# Substitutions in a minibinder against photoactive yellow protein

The site on photoactive yellow protein posed a mixed chemical problem. Nonpolar side chains and backbone amides near the N-terminus lay alongside acidic residues on helices and basic residues on strands. A binder covering such a surface had to compensate for the water it displaced from polar groups while accommodating charges of both signs.

Target sequence: MEIVQFGSNDIENKLASMDKGQLDDVAFGAIQLDGSGKIIQYNAAEGDITGRDPSAVVGKNFFTDVAPCTNSSEFKGKFDEGVKNGDLNTMFEYTFDYEMKPTKVKVHMKKALSGDSYWVFVKRL

The starting design was a helical minibinder of 69 residues: GFDFERFLERAAEEDDPEAKLAFLLRHIDEVESAPREDRRFYLEIIQDILDDGDFDRGYERFLEARRAR

Co-folded model of the target and the binder:
Amino acid sequence: MEIVQFGSNDIENKLASMDKGQLDDVAFGAIQLDGSGKIIQYNAAEGDITGRDPSAVVGKNFFTDVAPCTNSSEFKGKFDEGVKNGDLNTMFEYTFDYEMKPTKVKVHMKKALSGDSYWVFVKRL
Amino acid sequence: GFDFERFLERAAEEDDPEAKLAFLLRHIDEVESAPREDRRFYLEIIQDILDDGDFDRGYERFLEARRAR
Repeated sequence: MEIVQFGSNDIENKLASMDKGQLDDVAFGAIQLDGSGKIIQYNAAEGDITGRDPSAVVGKNFFTDVAPCTNSSEFKGKFDEGVKNGDLNTMFEYTFDYEMKPTKVKVHMKKALSGDSYWVFVKRL
Repeated sequence: GFDFERFLERAAEEDDPEAKLAFLLRHIDEVESAPREDRRFYLEIIQDILDDGDFDRGYERFLEARRAR
């Protein structure tokens, strides 16, 4: 079992070698999106934080379908700007409240090593 | 089998966050065989200690989850 620290500078390198089972053993939420916000991966920790079933959300749009509370300038706006500029790497606090108990989190968004994909990491505060 | 709840009780008995972390890390191989839910609590607690020196937030969350069973 490998311990991956939220917010580490090389997190995208560590996750690039992980299979689904390893990603589900990471302590924080991990969501992989394409540039439009379509969910490629959604790990078990994120499901525990938000009450979503990871297998049911893959292929849906994160900002419009799964987590509309994130469709804001403070979240989606930062995502879109980072995608446009090709340098997504930002960390901020946010509250998730769509169809769940309002939960304060720390968010780290970072461009993934693979192609046109991007990580959204979520840690409960 | 491995009693995860008792394991965390033992970690809670250590005097400070650094000692709690050392105890948790010493037993990582035993935790690896535990159910996924328990492994996630273990990892979350370690993350909280590393970030804030705070064992109690994750431990209290674990206790709440056990009470809901």

Nothing was measured in a laboratory; every structure and outcome was computed. Each step was built on, and compared with, the best design so far, called the baseline. All substitutions were in the binder, which initially had no reliably predicted position on the target.

## Step 1: p.Ile28Thr and p.Arg36Glu

The variant with p.Ile28Thr and p.Arg36Glu was expected to bind the target more weakly than the baseline. Binder helix 2 received a smaller, polar side chain, and a charge on helix 3 was reversed. Neither design could be placed reliably, so contacts offered no explanation, and the starting sequence was retained.

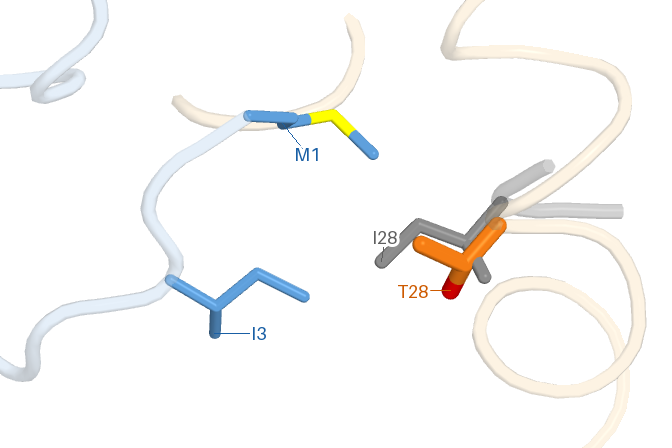
Close-up of p.Ile28Thr, with the old side chain in gray, the new one in orange, and target Met1 and Ile3 in blue. In every panel, a dashed line is a polar contact in that particular model; a bond that most other predictions lack is treated as absent in the text.

## Step 2: p.Arg57Lys and p.Arg61Leu

Against the target, the p.Arg57Lys and p.Arg61Leu variant was predicted to perform worse than the baseline. Both positions lay on binder helix 4, where one substitution preserved a positive charge and the other removed one. The binding geometry remained uncertain, leaving the decline unexplained, and the pair was dropped.

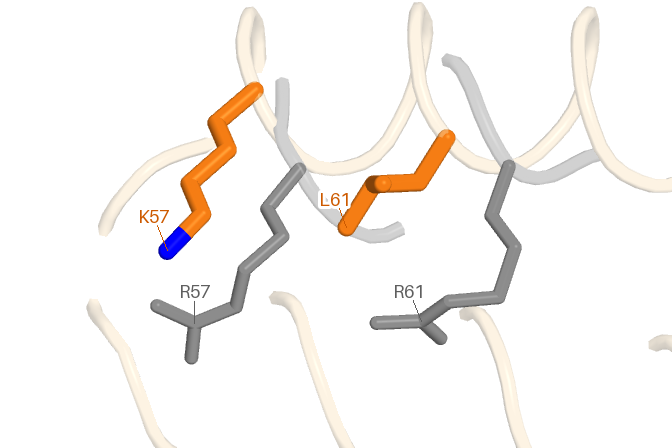
Close-up of p.Arg57Lys and p.Arg61Leu, with the old binder superimposed on the new pose and no target residue near enough to draw.

## Step 3: p.Ile28Lys and p.Leu50Arg

With p.Ile28Lys and p.Leu50Arg in place, predicted binding was stronger than for the baseline, and a defined complex emerged. Binder Lys28, on helix 2, hydrogen-bonded to the backbone of target Met1 and lay against target Met1 and Ile3. Binder Arg50, on helix 3, rested against target Gln5.

Lysine offered a hydrocarbon stem for nonpolar neighbors and a terminal hydrogen-bond donor that isoleucine lacked. That combination plausibly suited the target's N-terminus, although its contribution could not be separated from the arginine's. Both substitutions entered the baseline.

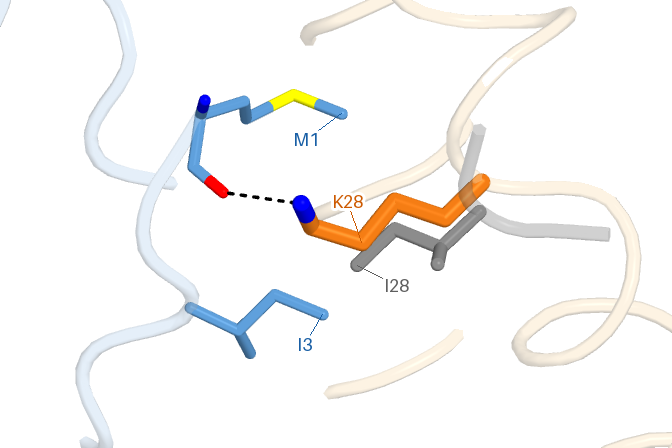
Close-up of p.Ile28Lys with target Met1 and Ile3.

## Step 4: p.Arg36Ser and p.Leu43Val

The variant carrying p.Arg36Ser and p.Leu43Val was expected to bind more weakly than the new baseline. On binder helix 3, Arg36 had touched target Asp24 and formed a salt bridge with Asp25, while binder Leu43 had nestled against target Met1, Asp25 and Ala27.

The variant had no dependable placement and was discarded. Serine could not supply the charge, and the shorter valine may have fallen short of the surface that leucine covered, but neither effect was isolated.

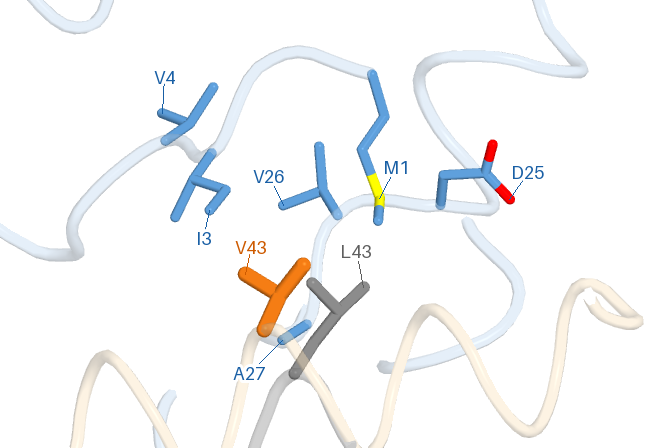
Close-up of p.Leu43Val with target Met1, Ile3, Val4, Asp25, Val26 and Ala27.

## Step 5: p.Glu44Leu and p.Ile46Glu

The p.Glu44Leu and p.Ile46Glu variant performed worse than the baseline in the prediction. On binder helix 3, Glu44 had only grazed target Ala27 and Arg124, whereas binder Ile46 had made a nonpolar contact with target Ile3. A carboxylate beside that hydrocarbon probably carried a desolvation cost, though the new complex was too uncertain to confirm this. Neither substitution was kept.

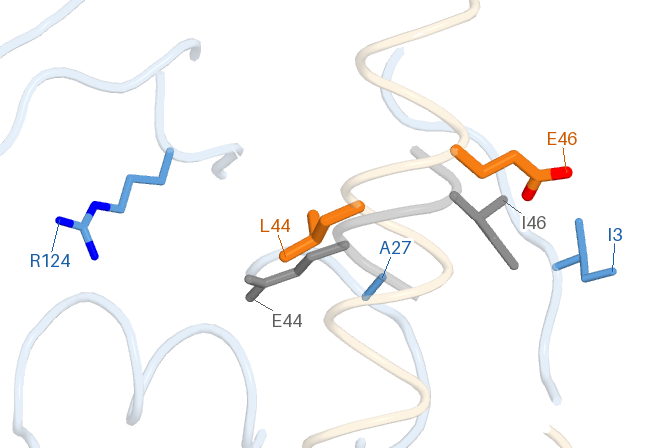
Close-up of p.Glu44Leu and p.Ile46Glu with target Ile3, Ala27 and Arg124.

## Step 6: p.Arg40Glu and p.Arg61Ile

With p.Arg40Glu and p.Arg61Ile, modelled binding was far weaker than for the baseline. Binder Arg40, on helix 3, had lain across target Ala44 and Ala45 and paired with target Asp48. Binder Arg61 had contacted target Arg124 despite their like charges.

Reversing the charge at binder position 40 probably turned attraction into repulsion, outweighing any relief at position 61. The variant lost its defined orientation and was set aside.

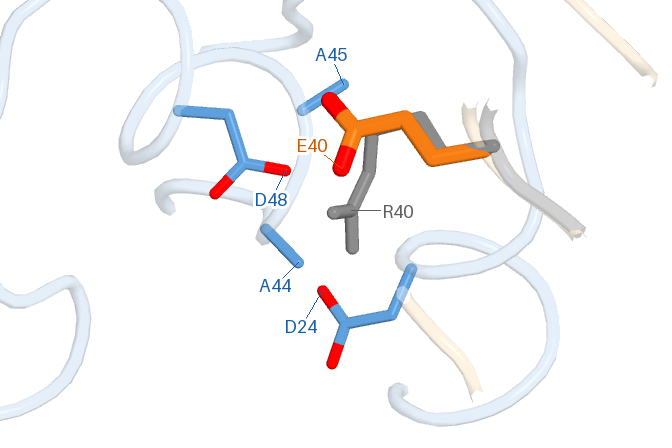
Close-up of p.Arg40Glu, superimposed on the earlier design's pose, with target Asp24, Ala44, Ala45 and Asp48.

## Step 7: p.Gln47Tyr and p.Asp51Tyr

The p.Gln47Tyr and p.Asp51Tyr variant was expected to bind far more weakly than the baseline. On binder helix 3, Gln47 had leaned against target Lys123, and binder Asp51 had formed a salt bridge with that lysine and a hydrogen bond with target Gln5. The aromatic replacements removed a complementary charge and may have crowded this polar region. No trustworthy arrangement was found, and the baseline stood.

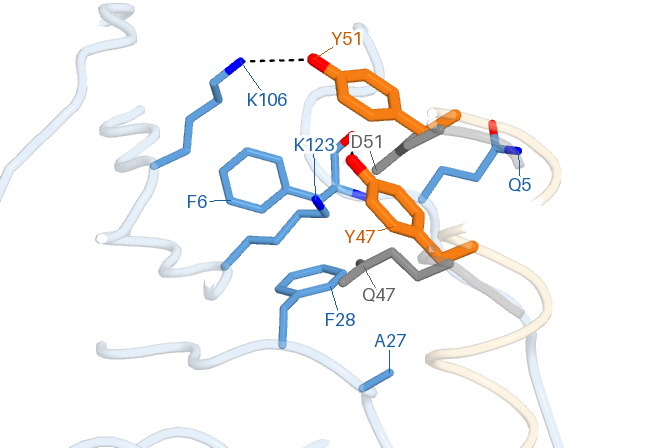
Close-up of p.Gln47Tyr and p.Asp51Tyr with target Gln5, Phe6, Ala27, Phe28, Lys106 and Lys123.

## Step 8: p.Lys28Glu and p.Glu32Gln

Against the target, the p.Lys28Glu and p.Glu32Gln variant was computed to perform far worse than the baseline. Binder Lys28 and Glu32, a turn apart on helix 2, had each touched target Met1 and hydrogen-bonded to its backbone. Glutamate could not donate a hydrogen bond as lysine had, and glutamine lacked the charge of the residue it replaced. Either change may have loosened the hold on the target's N-terminus. The variant could not be positioned reliably and was rejected.

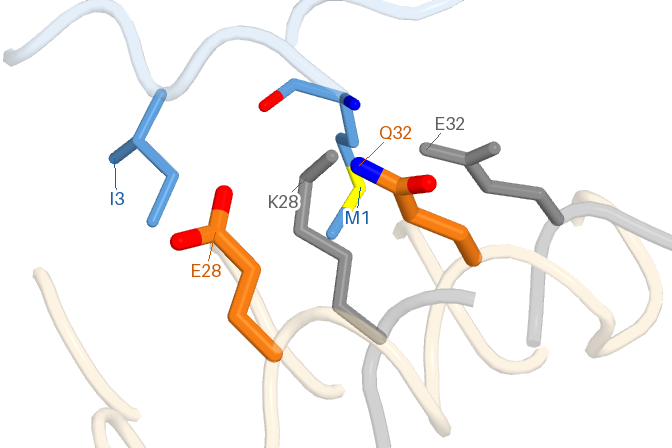
Close-up of p.Lys28Glu and p.Glu32Gln with target Met1 and Ile3.

## Step 9: p.Arg36Asn

With p.Arg36Asn in place, predicted binding was about the same as for the baseline. Binder Arg36 had contacted target Asp24 and formed a salt bridge with Asp25, whereas the asparagine merely brushed Asp25. The bridge thus appeared dispensable, perhaps because binder Arg39 also paired with that aspartate. This cast suspicion on p.Leu43Val in step 4, although serine and asparagine need not have behaved alike. The baseline kept Arg36.

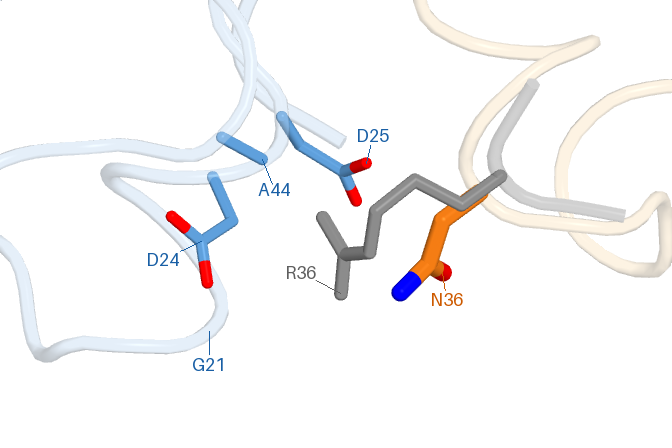
Close-up of p.Arg36Asn with target Gly21, Asp24, Asp25 and Ala44.

## Step 10: p.Lys28Ile and p.Arg61Glu

The variant with p.Lys28Ile and p.Arg61Glu was expected to bind less tightly than the baseline. Restoring isoleucine at binder position 28 removed the amine that had bonded to the backbone of target Met1. Glutamate at binder position 61 might have attracted target Arg124, previously faced by a like charge, but any such benefit was insufficient. The geometry became uncertain, and the pair was abandoned.

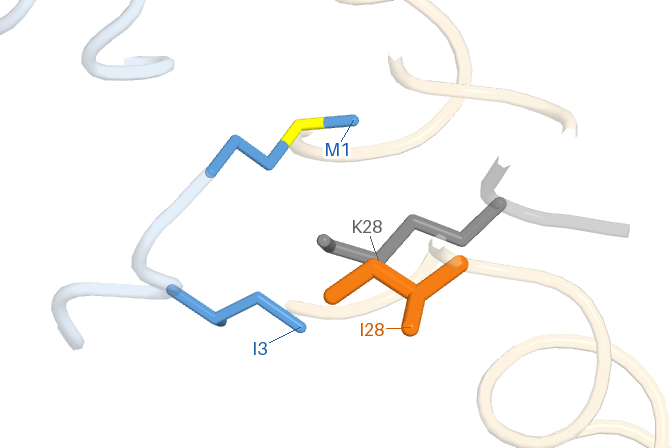
Close-up of p.Lys28Ile with target Met1 and Ile3.

## Step 11: p.Arg39Ala and p.Leu43Tyr

The p.Arg39Ala and p.Leu43Tyr variant was predicted to perform far worse than the baseline. Binder Arg39, on helix 3, had run alongside target Met1 and paired with Asp25, and binder Leu43 had touched the same residues. Alanine removed both reach and charge, while tyrosine may have been too large for leucine's place. With no credible complex to inspect, these causes remained entangled, and neither substitution was carried forward.

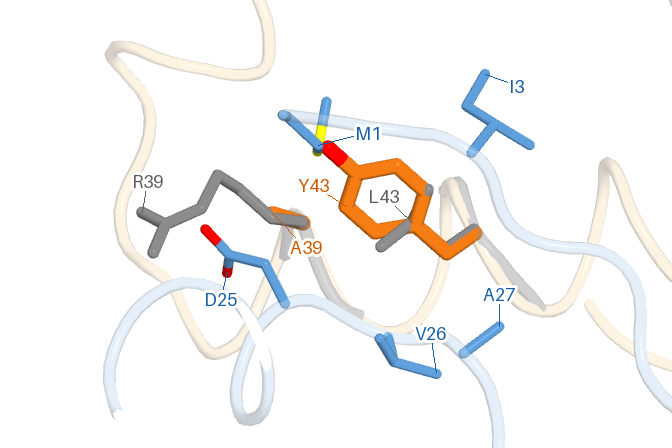
Close-up of p.Arg39Ala and p.Leu43Tyr, superimposed on the earlier design's pose, with target Met1, Ile3, Asp25, Val26 and Ala27.

## Step 12: p.Leu25Glu and p.Arg39Lys

With p.Leu25Glu and p.Arg39Lys, computed binding was weaker than for the baseline. Binder Leu25, on helix 2, had made only glancing contact with target Ile3. Lysine preserved the charge at binder position 39 but lacked the flat guanidinium group, which may have fitted better against target Met1 and Asp25. The new glutamate could equally have been responsible. The variant had no settled placement and was dropped.

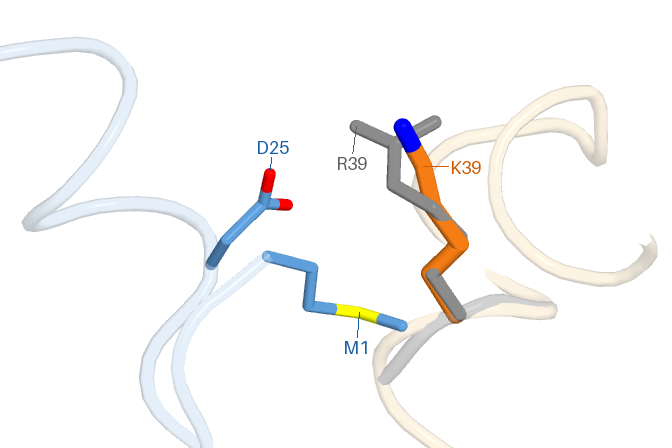
Close-up of p.Arg39Lys, superimposed on the earlier design's pose, with target Met1 and Asp25.

## Step 13: p.Glu13Ala and p.Gln47Asn

The p.Glu13Ala and p.Gln47Asn variant was expected to bind far more tightly than the baseline. Where binder Gln47 had rested on target Lys123, Asn47 hydrogen-bonded to the backbone of target Val4 and Phe6. It also lay against target Gln5 and bonded to it through both side chain and backbone. Shortening the residue by a methylene group apparently aligned its amide with the target's main chain.

Nearby, binder Asp48 gained a salt bridge with target Lys123. Binder Asp51 gained one with target Lys106 but lost its hydrogen bond to Gln5, and binder Arg57 approached the like charge of target Lys123. Binder position 13, on helix 1, had no persistent target contact before or after. The contacts therefore pointed toward the asparagine without isolating its effect, and both substitutions joined the baseline.

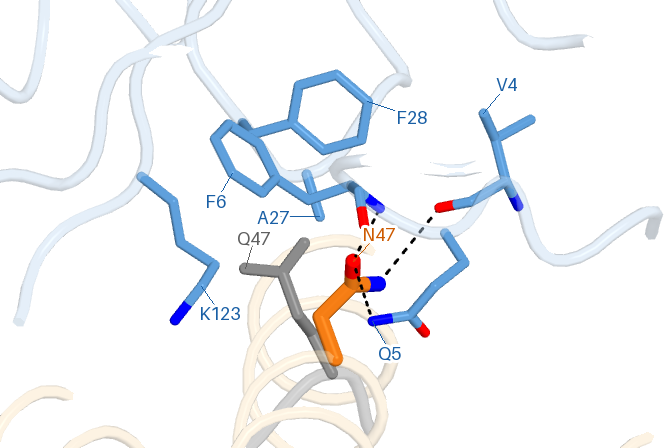
Close-up of p.Gln47Asn with target Val4, Gln5, Phe6, Ala27, Phe28 and Lys123.

## Step 14: p.Leu25Val

Against the target, the p.Leu25Val variant was predicted to perform worse than the updated baseline. The light touch of binder Leu25 on target Ile3 disappeared. So marginal a contact seemed an incomplete explanation, and valine's lower helix propensity or altered packing within the binder may have contributed. Leucine was retained.

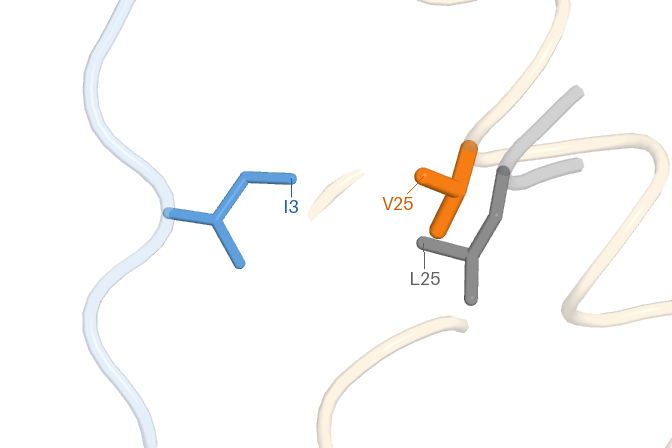
Close-up of p.Leu25Val with target Ile3.

## Step 15: p.Lys28Ala

With p.Lys28Ala in place, modelled binding was weaker than for the baseline. Alanine scarcely reached target Met1, losing lysine's backbone hydrogen bond and its contact with target Ile3. New salt bridges, from binder Glu44 to target Arg124 and from binder Asp52 to target Lys106 and Lys123, did not compensate. This single substitution isolated a contribution from Lys28, consistent with steps 3, 8 and 10, and the lysine stayed.

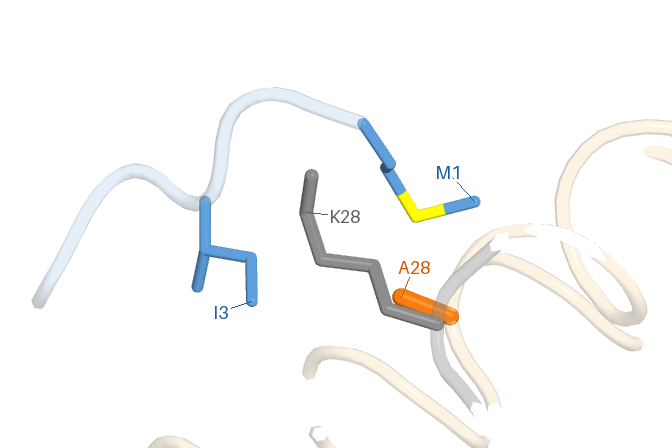
Close-up of p.Lys28Ala with target Met1 and Ile3.

## Step 16: p.Asp54Thr

The p.Asp54Thr variant was expected to bind more tightly than the baseline. Neither residue at this binder loop position made lasting contact with the target, so contacts did not explain the gain. Removing a charge from an acidic stretch may have influenced the loop between helices 3 and 4. The threonine was carried forward.

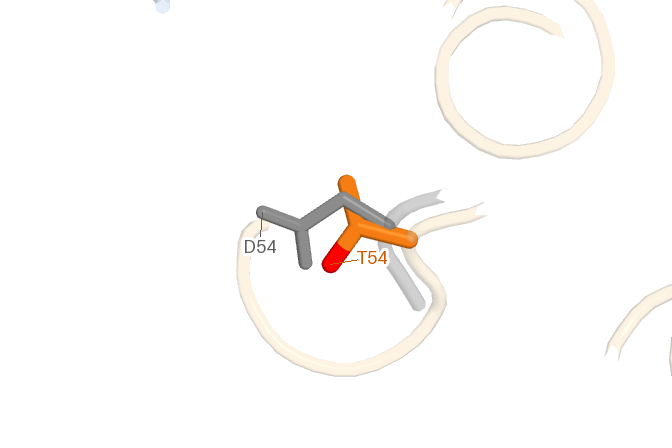
Close-up of p.Asp54Thr, with no target residue near enough to draw.

## Step 17: p.Asp29Ala

The p.Asp29Ala variant performed on par with the baseline in the prediction. Although it adjoined Lys28 on binder helix 2, position 29 did not consistently engage the target with either side chain, which fitted its apparent tolerance. The aspartate remained.

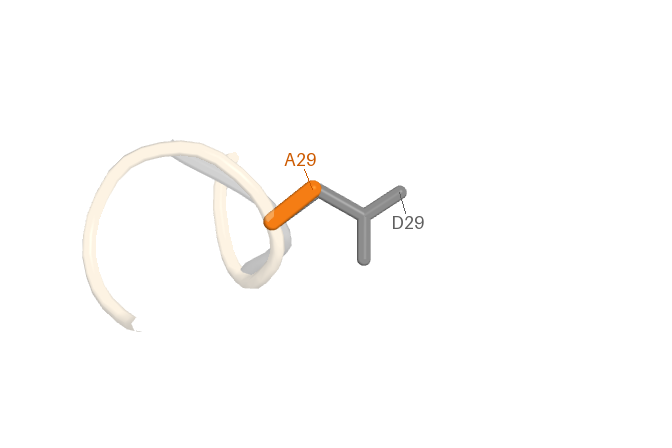
Close-up of p.Asp29Ala, with no target residue within drawing range.

## Step 18: p.Arg50Ser and p.Arg57Tyr

With p.Arg50Ser and p.Arg57Tyr, predicted binding was far weaker than for the baseline. Binder Ser50 only skimmed target Gln5, against which arginine had rested. Binder Tyr57 removed the like-charge approach to target Lys123 but also lost contact with target Leu125. Elsewhere, packing was lost between binder Asp51 and target Lys123, and between binder Arg61 and target Arg124. The reach of one or both arginines seemed to support this edge of the interface, and both were retained.

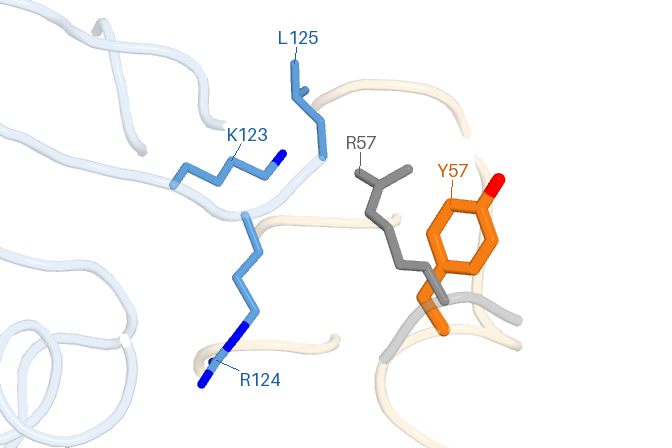
Close-up of p.Arg57Tyr with target Lys123, Arg124 and Leu125.

## The resulting design

The best design was the baseline established in step 16, carrying p.Glu13Ala, p.Ile28Lys, p.Gln47Asn, p.Leu50Arg and p.Asp54Thr. It was predicted to bind far better than the start, with a confidently modelled interface.

Final sequence: GFDFERFLERAAAEDDPEAKLAFLLRHKDEVESAPREDRRFYLEIINDIRDDGTFDRGYERFLEARRAR

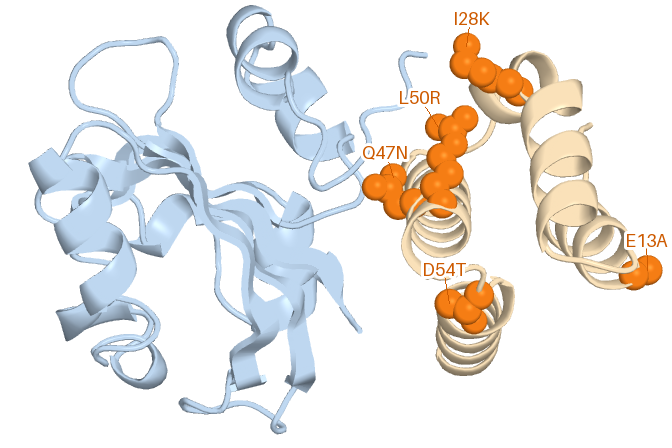
The whole final complex, with the target in pale blue, the binder in pale orange, and side chains differing from the start as orange spheres.

## What the predictions favored at this site

Around target Met1 and Ile3, the predictions favored nonpolar contact combined with backbone hydrogen bonding. Binder Lys28 and Glu32 supplied both, supported by the hydrophobic surfaces of binder Val31, Tyr42, Leu43 and Ile46. Further along, the favored design presented a short amide, Asn47, to the backbone of target Val4 and Phe6, and a long side chain, Arg50, to target Gln5.

The favored charges on binder helix 3 complemented the target's. Binder Arg39 and Arg40 faced target Asp25 and Asp48, respectively, while binder Asp48 and Asp51 faced the patch formed by target Lys106 and Lys123. Binder positions 29 and 36 tolerated alanine and asparagine, respectively. Leucine was preferred to valine at binder position 25, and threonine to aspartate at 54, despite little or no target contact.

The predictions argued directly against trimming binder Lys28 to alanine. On the less certain evidence of paired substitutions, they also disfavored acids at binder positions 28, 40 and 46, tyrosines at 43, 47, 51 and 57, and shortened side chains at 39, 43 and 50.